The target is a cyclic nucleotide-binding domain-containing protein from Actinomycetes.

Target sequence: MDAEELASIPLLADLTTEQRAMVAEKLNEREVDVGTVLAREGDYAYSLFFVVDGLAAAAHETRLLTTLRPGDWFGEIGVLTHSTRSANVVALSRMRLLTLMAWDFSDLMHELPALGTRIRERALERLERD

Starting minibinder sequence: GRSFAATELDESEFGPPAVIGAQVDVDEDGETADVVAWIIDLDTGERLGALRFTIDAEDVTDDRIREIVIDNKDKARADEIVDITVN

Modelled complex:
């Protein structure tokens, strides 16, 4: 993954080139087909995801919570709380994703505390809406 | 069990380019399925509508869900799930 491509992700856009390179080393690229279940409610959360391309739906029971587009991220709440997925997430198209494992996220929060603060703030905003 | 499906709609079938996202819950006996279908704008990600219906579990296919949604698109509303009857 090219560190400059990460600048298109709003959460990461304010990082310096060196900081984005640190993040890029921990990210794994993944391509998935339409209909792939990216998160199942109740499963333990081992990773969070960034959407590079494509569209996904996040749902709880029968309720559509939101859709996820390029620049969005998800799966952070279960990782931040060391718990289970709070929603089902399904690919609505072929998607290109970046995955960040929970342990790599912990390492990055030590090295980039401002990023950790932003992620926590956004997670709180999502919980207030849900 | 619960499963998920998605299928695209072309512009001639719904207007804007869209995708159907569907949650399918097959009943305990495996005979019927409850389907919630969201119609989502491909470009913006906004919900254009949502329909709920029950069909025989053996009829759960991407094509059948697509057909039902197209046939009932005028009933769909963006701010609620509309229950429909499928014959």
């Amino acid at each position: 993954m090219d560190a400059e491509e990460l600048a298109s992700i709003p959460l990461l856009a304010d990082l310096t080139t060196e900081q984005r390179a640190m993040v890029a080393e921990k990210l794994n690229e993944r391509e998935v087909d339409v209909g792939t279940v990216l998160a199942r409610e109740g499963d333990y959360a081992y990773s969070l995801f960034f959407v590079v391309d494509g569209l996904a739906a996040a749902a709880h029971e029968t309720r559509l919570l939101t859709t996820l587009r390029p620049g969005d991220w998800f799966g952070e709440i279960g990782v931040l709380t060391h718990s289970t997925r709070s929603a089902n997430v399904v690919a609505l198209s072929r998607m290109r994703l970046l995955t960040l494992m929970a342990w790599d996220f912990s390492d990055l929060m030590h090295e980039l505390p401002a990023l950790g603060t932003r992620i926590r703030e956004r997670a709180l905003e999502r919980l207030e809406r849900d | 069990g619960r499963s998920f499906a998605a299928t695209e709609l072309d512009e001639s079938e719904f207007g804007p380019p869209a995708v159907i996202g569907a949650q399918v819950d097959v009943d305990e006996d495996g005979e019927t399925a409850d389907v919630v279908a969201w119609i989502i704008d491909l470009d913006t990600g906004e919900r254009l509508g949502a329909l709920r219906f029950t069909i025989d579990a053996e009829d759960v296919t991407d094509d059948r869900i697509r057909e039902i949604v197209i046939d009932n698109k005028d009933k769909a509303r963006a701010d609620e799930i509309v229950d429909i009857t499928v014959n």

Every structure and binding outcome described here was predicted by computation, and none was measured.

## Candidate 1: position 2

Arginine 2, in the binder's first strand, was changed to isoleucine. The arginine had only grazed the target's Arg40, Glu61 and Asn88. The variant was predicted to preserve affinity, and the starting design remained the template. Isoleucine kept just a faint contact with Arg40, suggesting that the arginine's charge had contributed little.

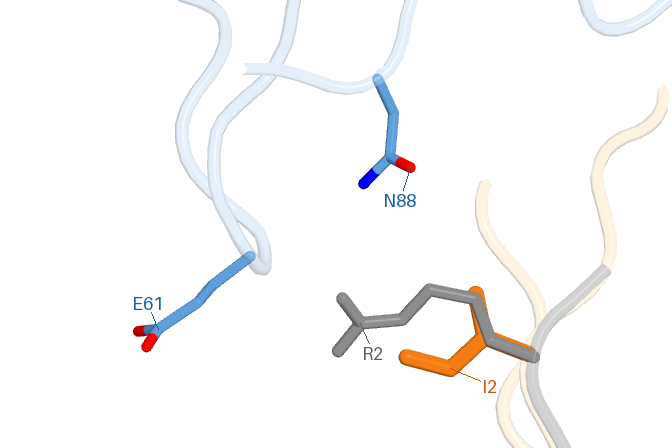
Binder arginine 2 to isoleucine near target Glu61 and Asn88, with the old side chain gray, the new one orange and target residues blue. Here and below, any dashes link polar atoms that lie close in one sampled model; some don't hold up in repeat predictions, and the text doesn't count them.

## Candidate 2: positions 2, 24 and 42

Arginine 2 to isoleucine returned, alongside valine 24 to isoleucine and leucine 42 to phenylalanine. Val24, in the second strand, had no steady target contact, while Leu42, in a loop, brushed the target's Leu55. Together these substitutions were expected to raise affinity, and all were carried into the new template.

Phe42 settled against the target's Leu55 and Ser93, and the backbone of Ile2 formed a hydrogen bond to Arg40. Ile24 stayed clear of the target, and the binder's Ile40 lost contact with Leu92. The larger ring at 42 plausibly covered more nonpolar surface, but its share of the gain was not isolated.

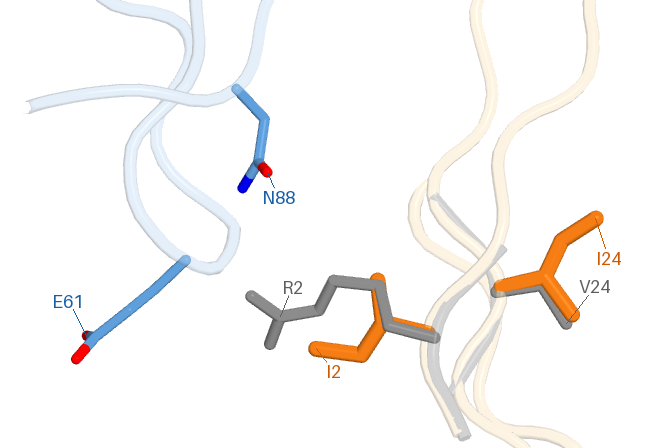
Binder arginine 2 to isoleucine and valine 24 to isoleucine, with target Glu61 and Asn88.

## Candidate 3: position 19

Valine 19, which rested against the target's Leu92 from the second strand, became aspartate. Following this substitution, predicted binding fell sharply, and the binder could not be placed reliably. A carboxylate pressed against leucine would give up water without gaining a polar partner, which likely explained the loss.

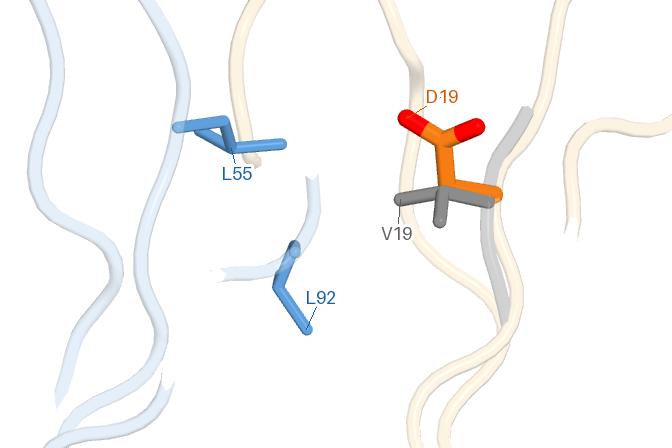
Binder valine 19 to aspartate, laid onto the template's pose, with target Leu55 and Leu92.

## Candidate 4: position 47

Arginine 47, a loop residue lying against the target's Leu64, became isoleucine. The computed verdict was strongly destabilizing for binding. Isoleucine still met Leu64, so the contacts did not explain the result. Its branch at the beta carbon, close to the backbone, may have suited this loop poorly.

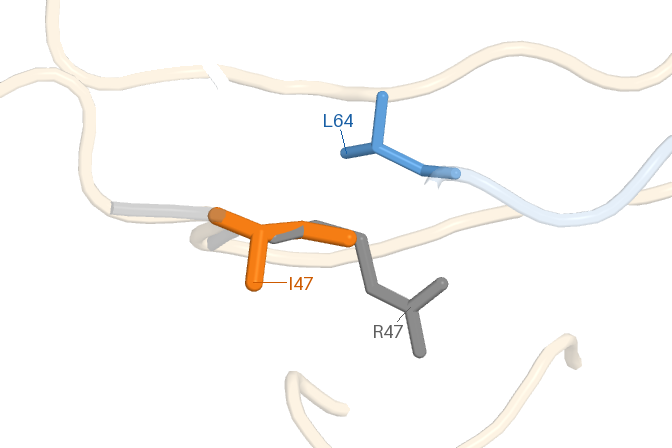
Binder arginine 47 to isoleucine beside target Leu64.

## Candidate 5: position 40

Isoleucine 40, in the binder's third strand, was changed to glutamate. It had nestled against the target's Leu64 and Thr67. The variant was predicted to have much lower affinity, and no dependable binding arrangement emerged. Burying a charge on this largely nonpolar patch was probably too costly.

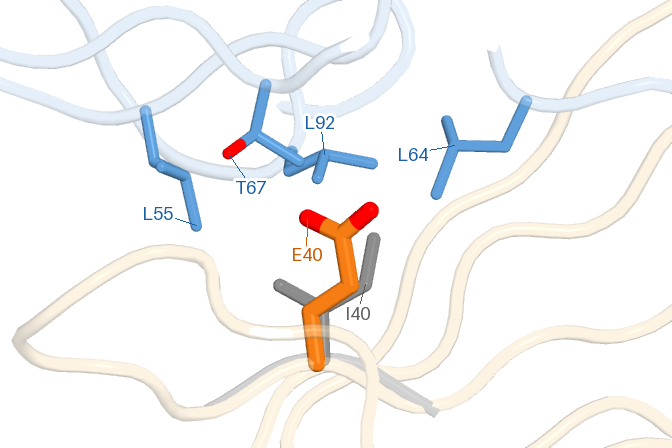
Binder isoleucine 40 to glutamate, laid onto the template's pose, with target Leu55, Leu64, Thr67 and Leu92.

## Candidate 6: position 47

Arginine 47, still in contact with the target's Leu64, was this time changed to leucine. The substitution was expected to raise affinity and joined the template. Leucine kept the Leu64 contact, and the binder's Ile81 came to rest on the target's Thr62. Since isoleucine had fared so differently, hydrophobicity alone could not be the reason. Leucine probably offered a nonpolar surface while remaining, like arginine, unbranched at the beta carbon.

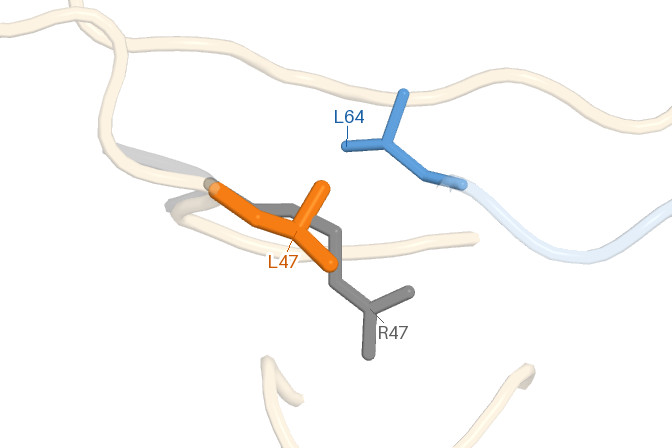
Binder arginine 47 to leucine beside target Leu64.

## Candidate 7: position 6

Alanine 6, whose methyl group met the target's Leu92 from the first strand, became glycine. Afterwards, modelled binding was greatly reduced. Gly6 merely skimmed the target's Val34, and although the binder's Trp38 gained contact with Ala57, Ile81 left Thr62. Removing the methyl likely both opened a gap beside Leu92 and loosened the strand.

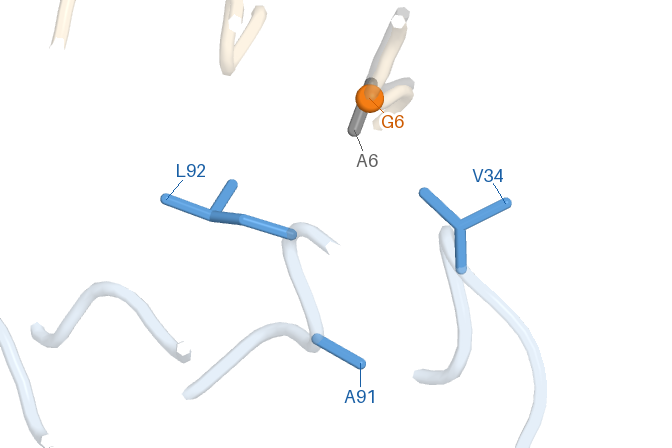
Binder alanine 6 to glycine, with target Val34, Ala91 and Leu92.

## Candidate 8: positions 43, 44 and 52

This candidate combined aspartate 43 to serine, threonine 44 to valine and arginine 52 to lysine. The first two, both loop residues, had made backbone hydrogen bonds to the target's Arg69, while Arg52, in the fourth strand, grazed Thr62. The set was predicted to be strongly destabilizing for binding.

Ser43 and Val44 retained only slight contact with Arg69, and Lys52 had no steady partner. The original side chains may have held the loop in the shape its backbone bonds required, though no one substitution could be blamed.

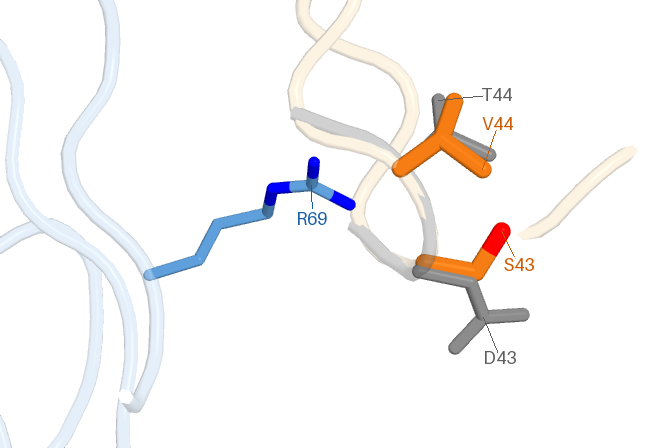
Binder threonine 44 to valine and aspartate 43 to serine beside target Arg69.

## Candidate 9: positions 7 and 34

Threonine 7, in the first strand, became valine, and aspartate 34, in the third, became glutamate. Neither had touched the target consistently. The variant came out as affinity-enhancing in the prediction and became the template.

The new residues also stayed off the target, but the binder's Trp38 gained side-chain contact with Thr62. Valine and glutamate generally suit strands better than threonine and aspartate, respectively, so a steadier sheet was one possible explanation. Their separate effects remained unknown.

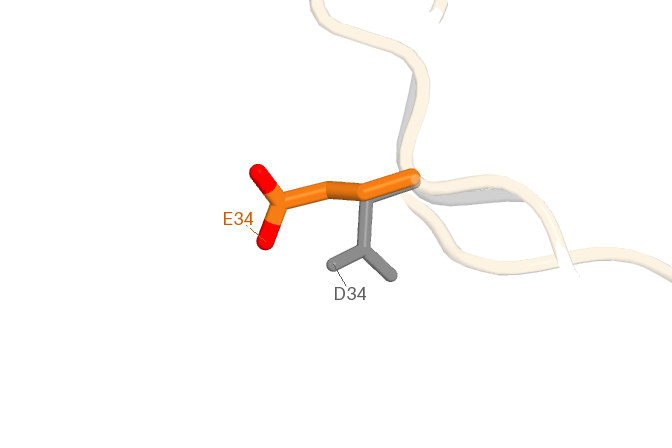
Binder aspartate 34 to glutamate, with no target residue near enough to be drawn.

## Candidate 10: position 2

Isoleucine 2, whose backbone bonded to the target's Arg40, was changed to glutamine. This was expected to lower affinity. Gln2 only brushed Arg40 and Asn88, the hydrogen bond disappeared, and the binder's Trp38 lost its packing against Thr62. Glutamine may have positioned the strand's end less well, although polarity alone was an unconvincing explanation, as arginine had earlier matched isoleucine.

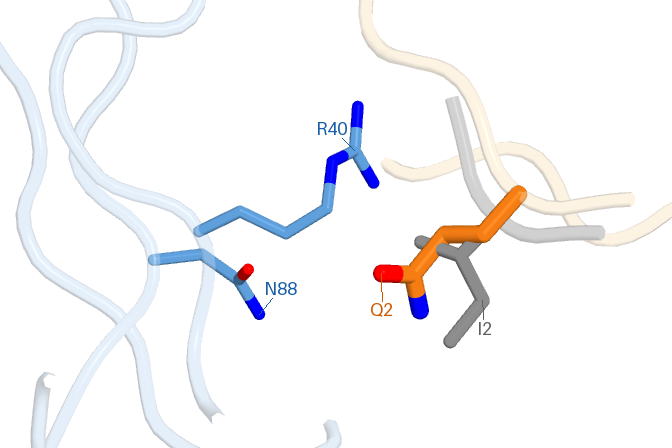
Binder isoleucine 2 to glutamine, with target Arg40 and Asn88.

## Candidate 11: positions 23, 36 and 45

Glutamine 23 became leucine, valine 36 became leucine and glycine 45 became valine. From the binder's strands, Gln23 had hydrogen-bonded to the backbone of the target's Glu61 and Val36 had leaned on Thr62. In the loop, Gly45 had made a backbone bond to Thr67.

Following these substitutions, predicted binding dropped steeply, leaving no trustworthy model of the complex. Leucine could not replace glutamine's side-chain hydrogen bond, and valine might have strained a turn shaped around glycine, but the causes could not be separated.

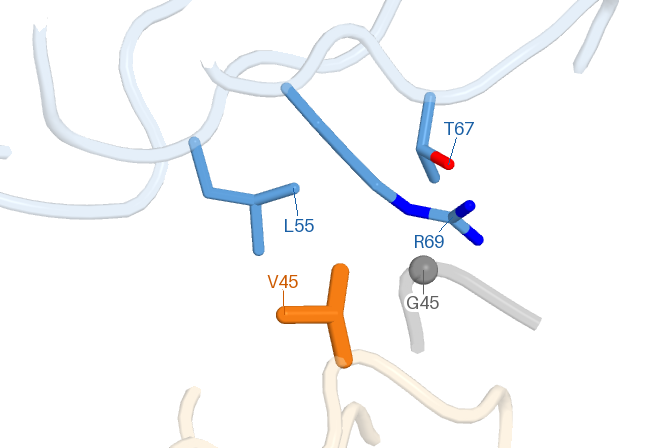
Binder glycine 45 to valine, with target Leu55, Thr67 and Arg69.

## Candidate 12: position 84

Isoleucine 84, a loop residue near the binder's C-terminus with no steady target contact, became valine. The computed verdict was neutral for binding, and the template kept isoleucine. Valine likewise stayed off the target, so trimming one carbon here presumably mattered little.

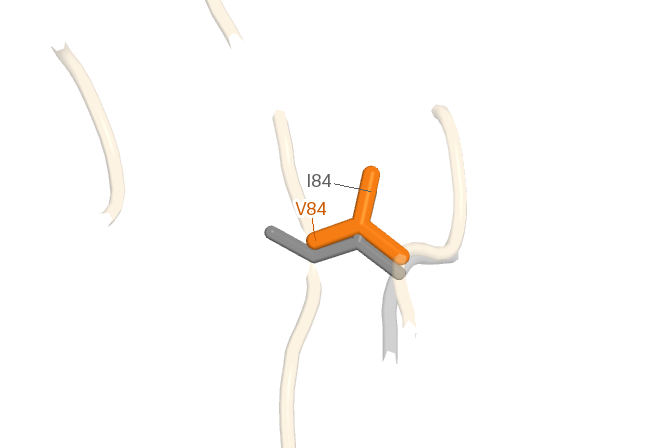
Binder isoleucine 84 to valine, with no target residue close enough to be drawn.

## Candidate 13: positions 40, 43 and 47

Isoleucine 40 to aspartate was combined with aspartate 43 to serine and leucine 47 to methionine. Ile40 and Leu47 had shared the target's Leu64, with Ile40 also meeting Thr67, while Asp43 had bonded to Arg69 through its backbone. The variant was predicted to be severely affinity-lowering, and its placement was uncertain. The charge at 40 was a likely culprit, given the glutamate result, but the other substitutions could have contributed.

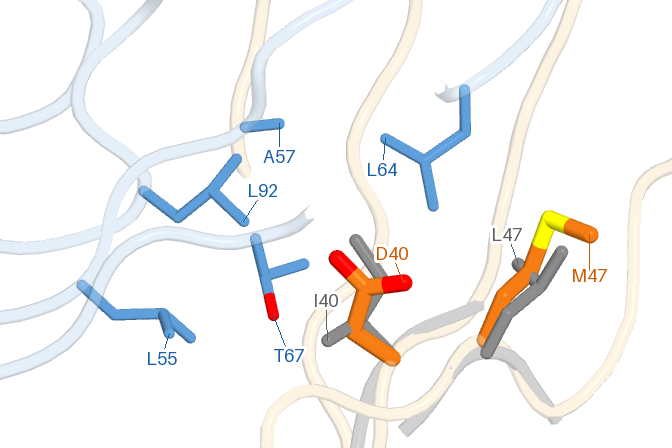
Binder isoleucine 40 to aspartate and leucine 47 to methionine, laid onto the template's pose, with target Leu55, Leu64, Thr67 and Leu92.

## Candidate 14: positions 19, 40 and 45

Valine 19 became glutamate, isoleucine 40 phenylalanine and glycine 45 aspartate. Val19 had covered the target's Leu92, Ile40 had met Leu64 and Thr67, and Gly45 had bonded to Thr67. The combination was expected to lower affinity greatly, and it gave no convincing complex. Glutamate at 19 repeated the charge mismatch suspected for aspartate, while the other substitutions may have crowded the interface.

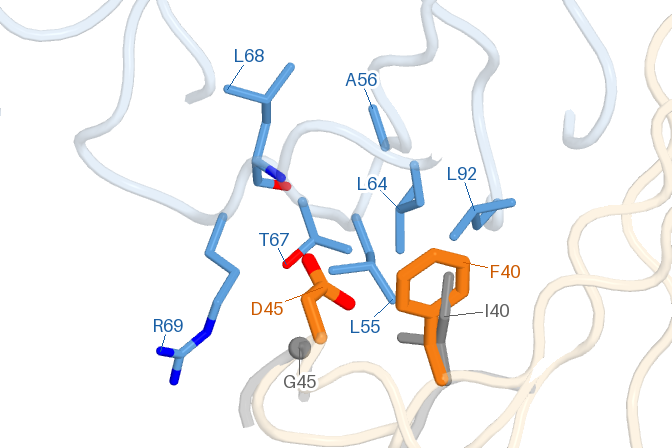
Binder isoleucine 40 to phenylalanine and glycine 45 to aspartate, laid onto the template's pose, with target residues including Leu64, Thr67 and Arg69.

## Candidate 15: positions 4, 42 and 52

The substitutions were phenylalanine 4 to leucine, phenylalanine 42 to asparagine and arginine 52 to serine. Phe4, in the first strand, had lain across the target's Val37, Asn88 and Val90. Phe42 had covered Leu55 and Ser93, and Arg52 had grazed Thr62. After these changes, modelled binding was much weaker.

Leu4 kept the same partners, but Asn42 hardly reached Leu55 and Ser52 made no steady contact. The binder's Ile40 regained Leu92, while Asp43 lost its bond to Arg69. Losing the ring at 42 may have unseated the loop, though this was not tested alone.

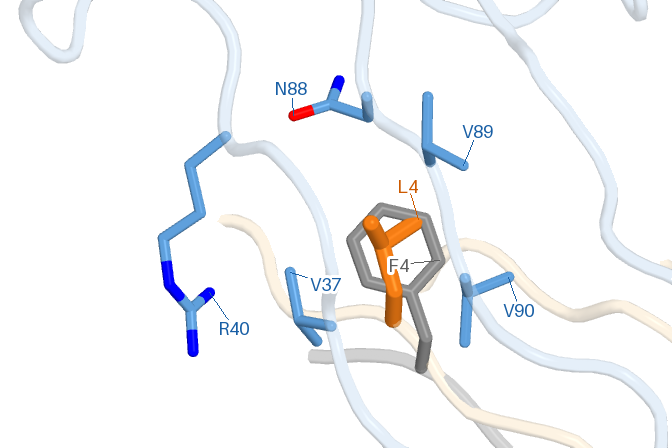
Binder phenylalanine 4 to leucine, with target residues including Val37, Asn88 and Val90.

## Candidate 16: position 40

Isoleucine 40, against the target's Leu64 and Thr67, was now changed to phenylalanine on its own. The change was computed to be strongly destabilizing for binding.

The ring kept both partners and reached Ala57 and Leu92 as well. However, the binder lost Trp38's hydrogen bond to the Thr62 backbone, Phe42's contact with Leu55 and Asp43's bond to Arg69. The extra bulk apparently displaced its neighbours, so this site seemed to constrain size as well as charge.

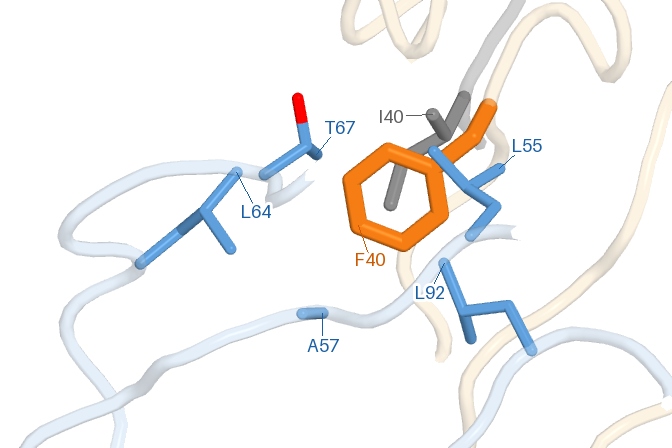
Binder isoleucine 40 to phenylalanine, with target Leu55, Ala57, Leu64, Thr67 and Leu92.

## Candidate 17: position 2

Isoleucine 2, bonded through its backbone to the target's Arg40, became leucine. The variant was predicted to preserve affinity, and the template was unchanged. Leucine kept the hydrogen bond, suggesting that either aliphatic shape could support it.

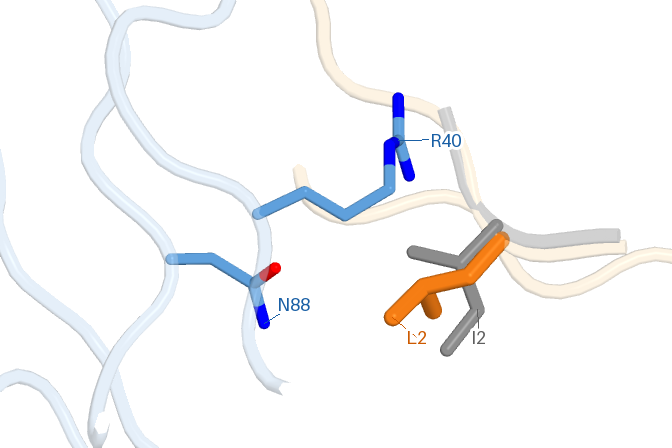
Binder isoleucine 2 to leucine, with target Arg40 and Asn88.

## What the predictions favored

The best design was candidate 9, predicted to bind far better than the start, with a confidently modelled interface. It carried the substitutions to Ile2, Val7, Ile24, Glu34, Phe42 and Leu47.

Final sequence: GISFAAVELDESEFGPPAVIGAQIDVDEDGETAEVVAWIIDFDTGELLGALRFTIDAEDVTDDRIREIVIDNKDKARADEIVDITVN

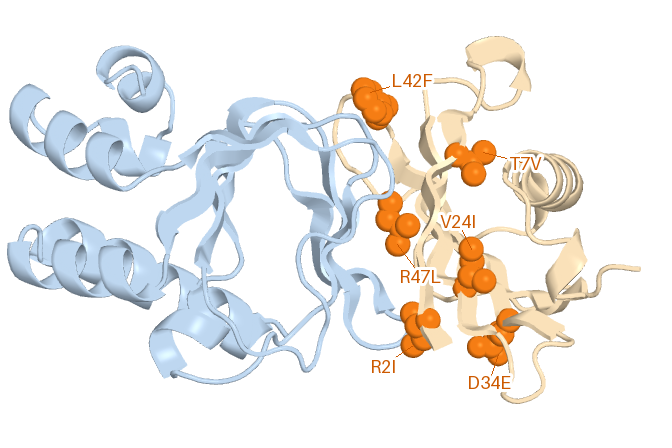
The final complex, with the target pale blue, the binder pale orange and side chains that differ from the start as orange spheres.

The predictions favored closely fitted nonpolar side chains over the target's strands and neighbouring loops. The binder's Ala6 and Val19 covered Leu92, Ile40 and Leu47 covered Leu64, and Phe42 covered Leu55 and Ser93. Phe4 lay on Val37, Asn88 and Val90, while Trp38 spanned Ala59, Thr62 and Leu64, with Val36 and Ile81 also meeting Thr62. Several of these residues were never varied alone, so their importance rested mainly on modelled contacts.

Hydrogen bonds completed the interface. The binder's Gln23 and Trp38 bonded to the target's backbone at Glu61 and Thr62. The binder's own backbone reached Arg40 from position 2, where isoleucine or leucine served, and Arg69 and Thr67 from the Asp43, Thr44 and Gly45 loop, which the predictions favored leaving intact.

They disfavored acidic residues at binder positions 19 and 40, phenylalanine at 40, glycine at 6, isoleucine at 47 and, less severely, glutamine at 2. Above all, they favored side chains whose size and branching filled a nonpolar site without disturbing the hydrogen bonds around it.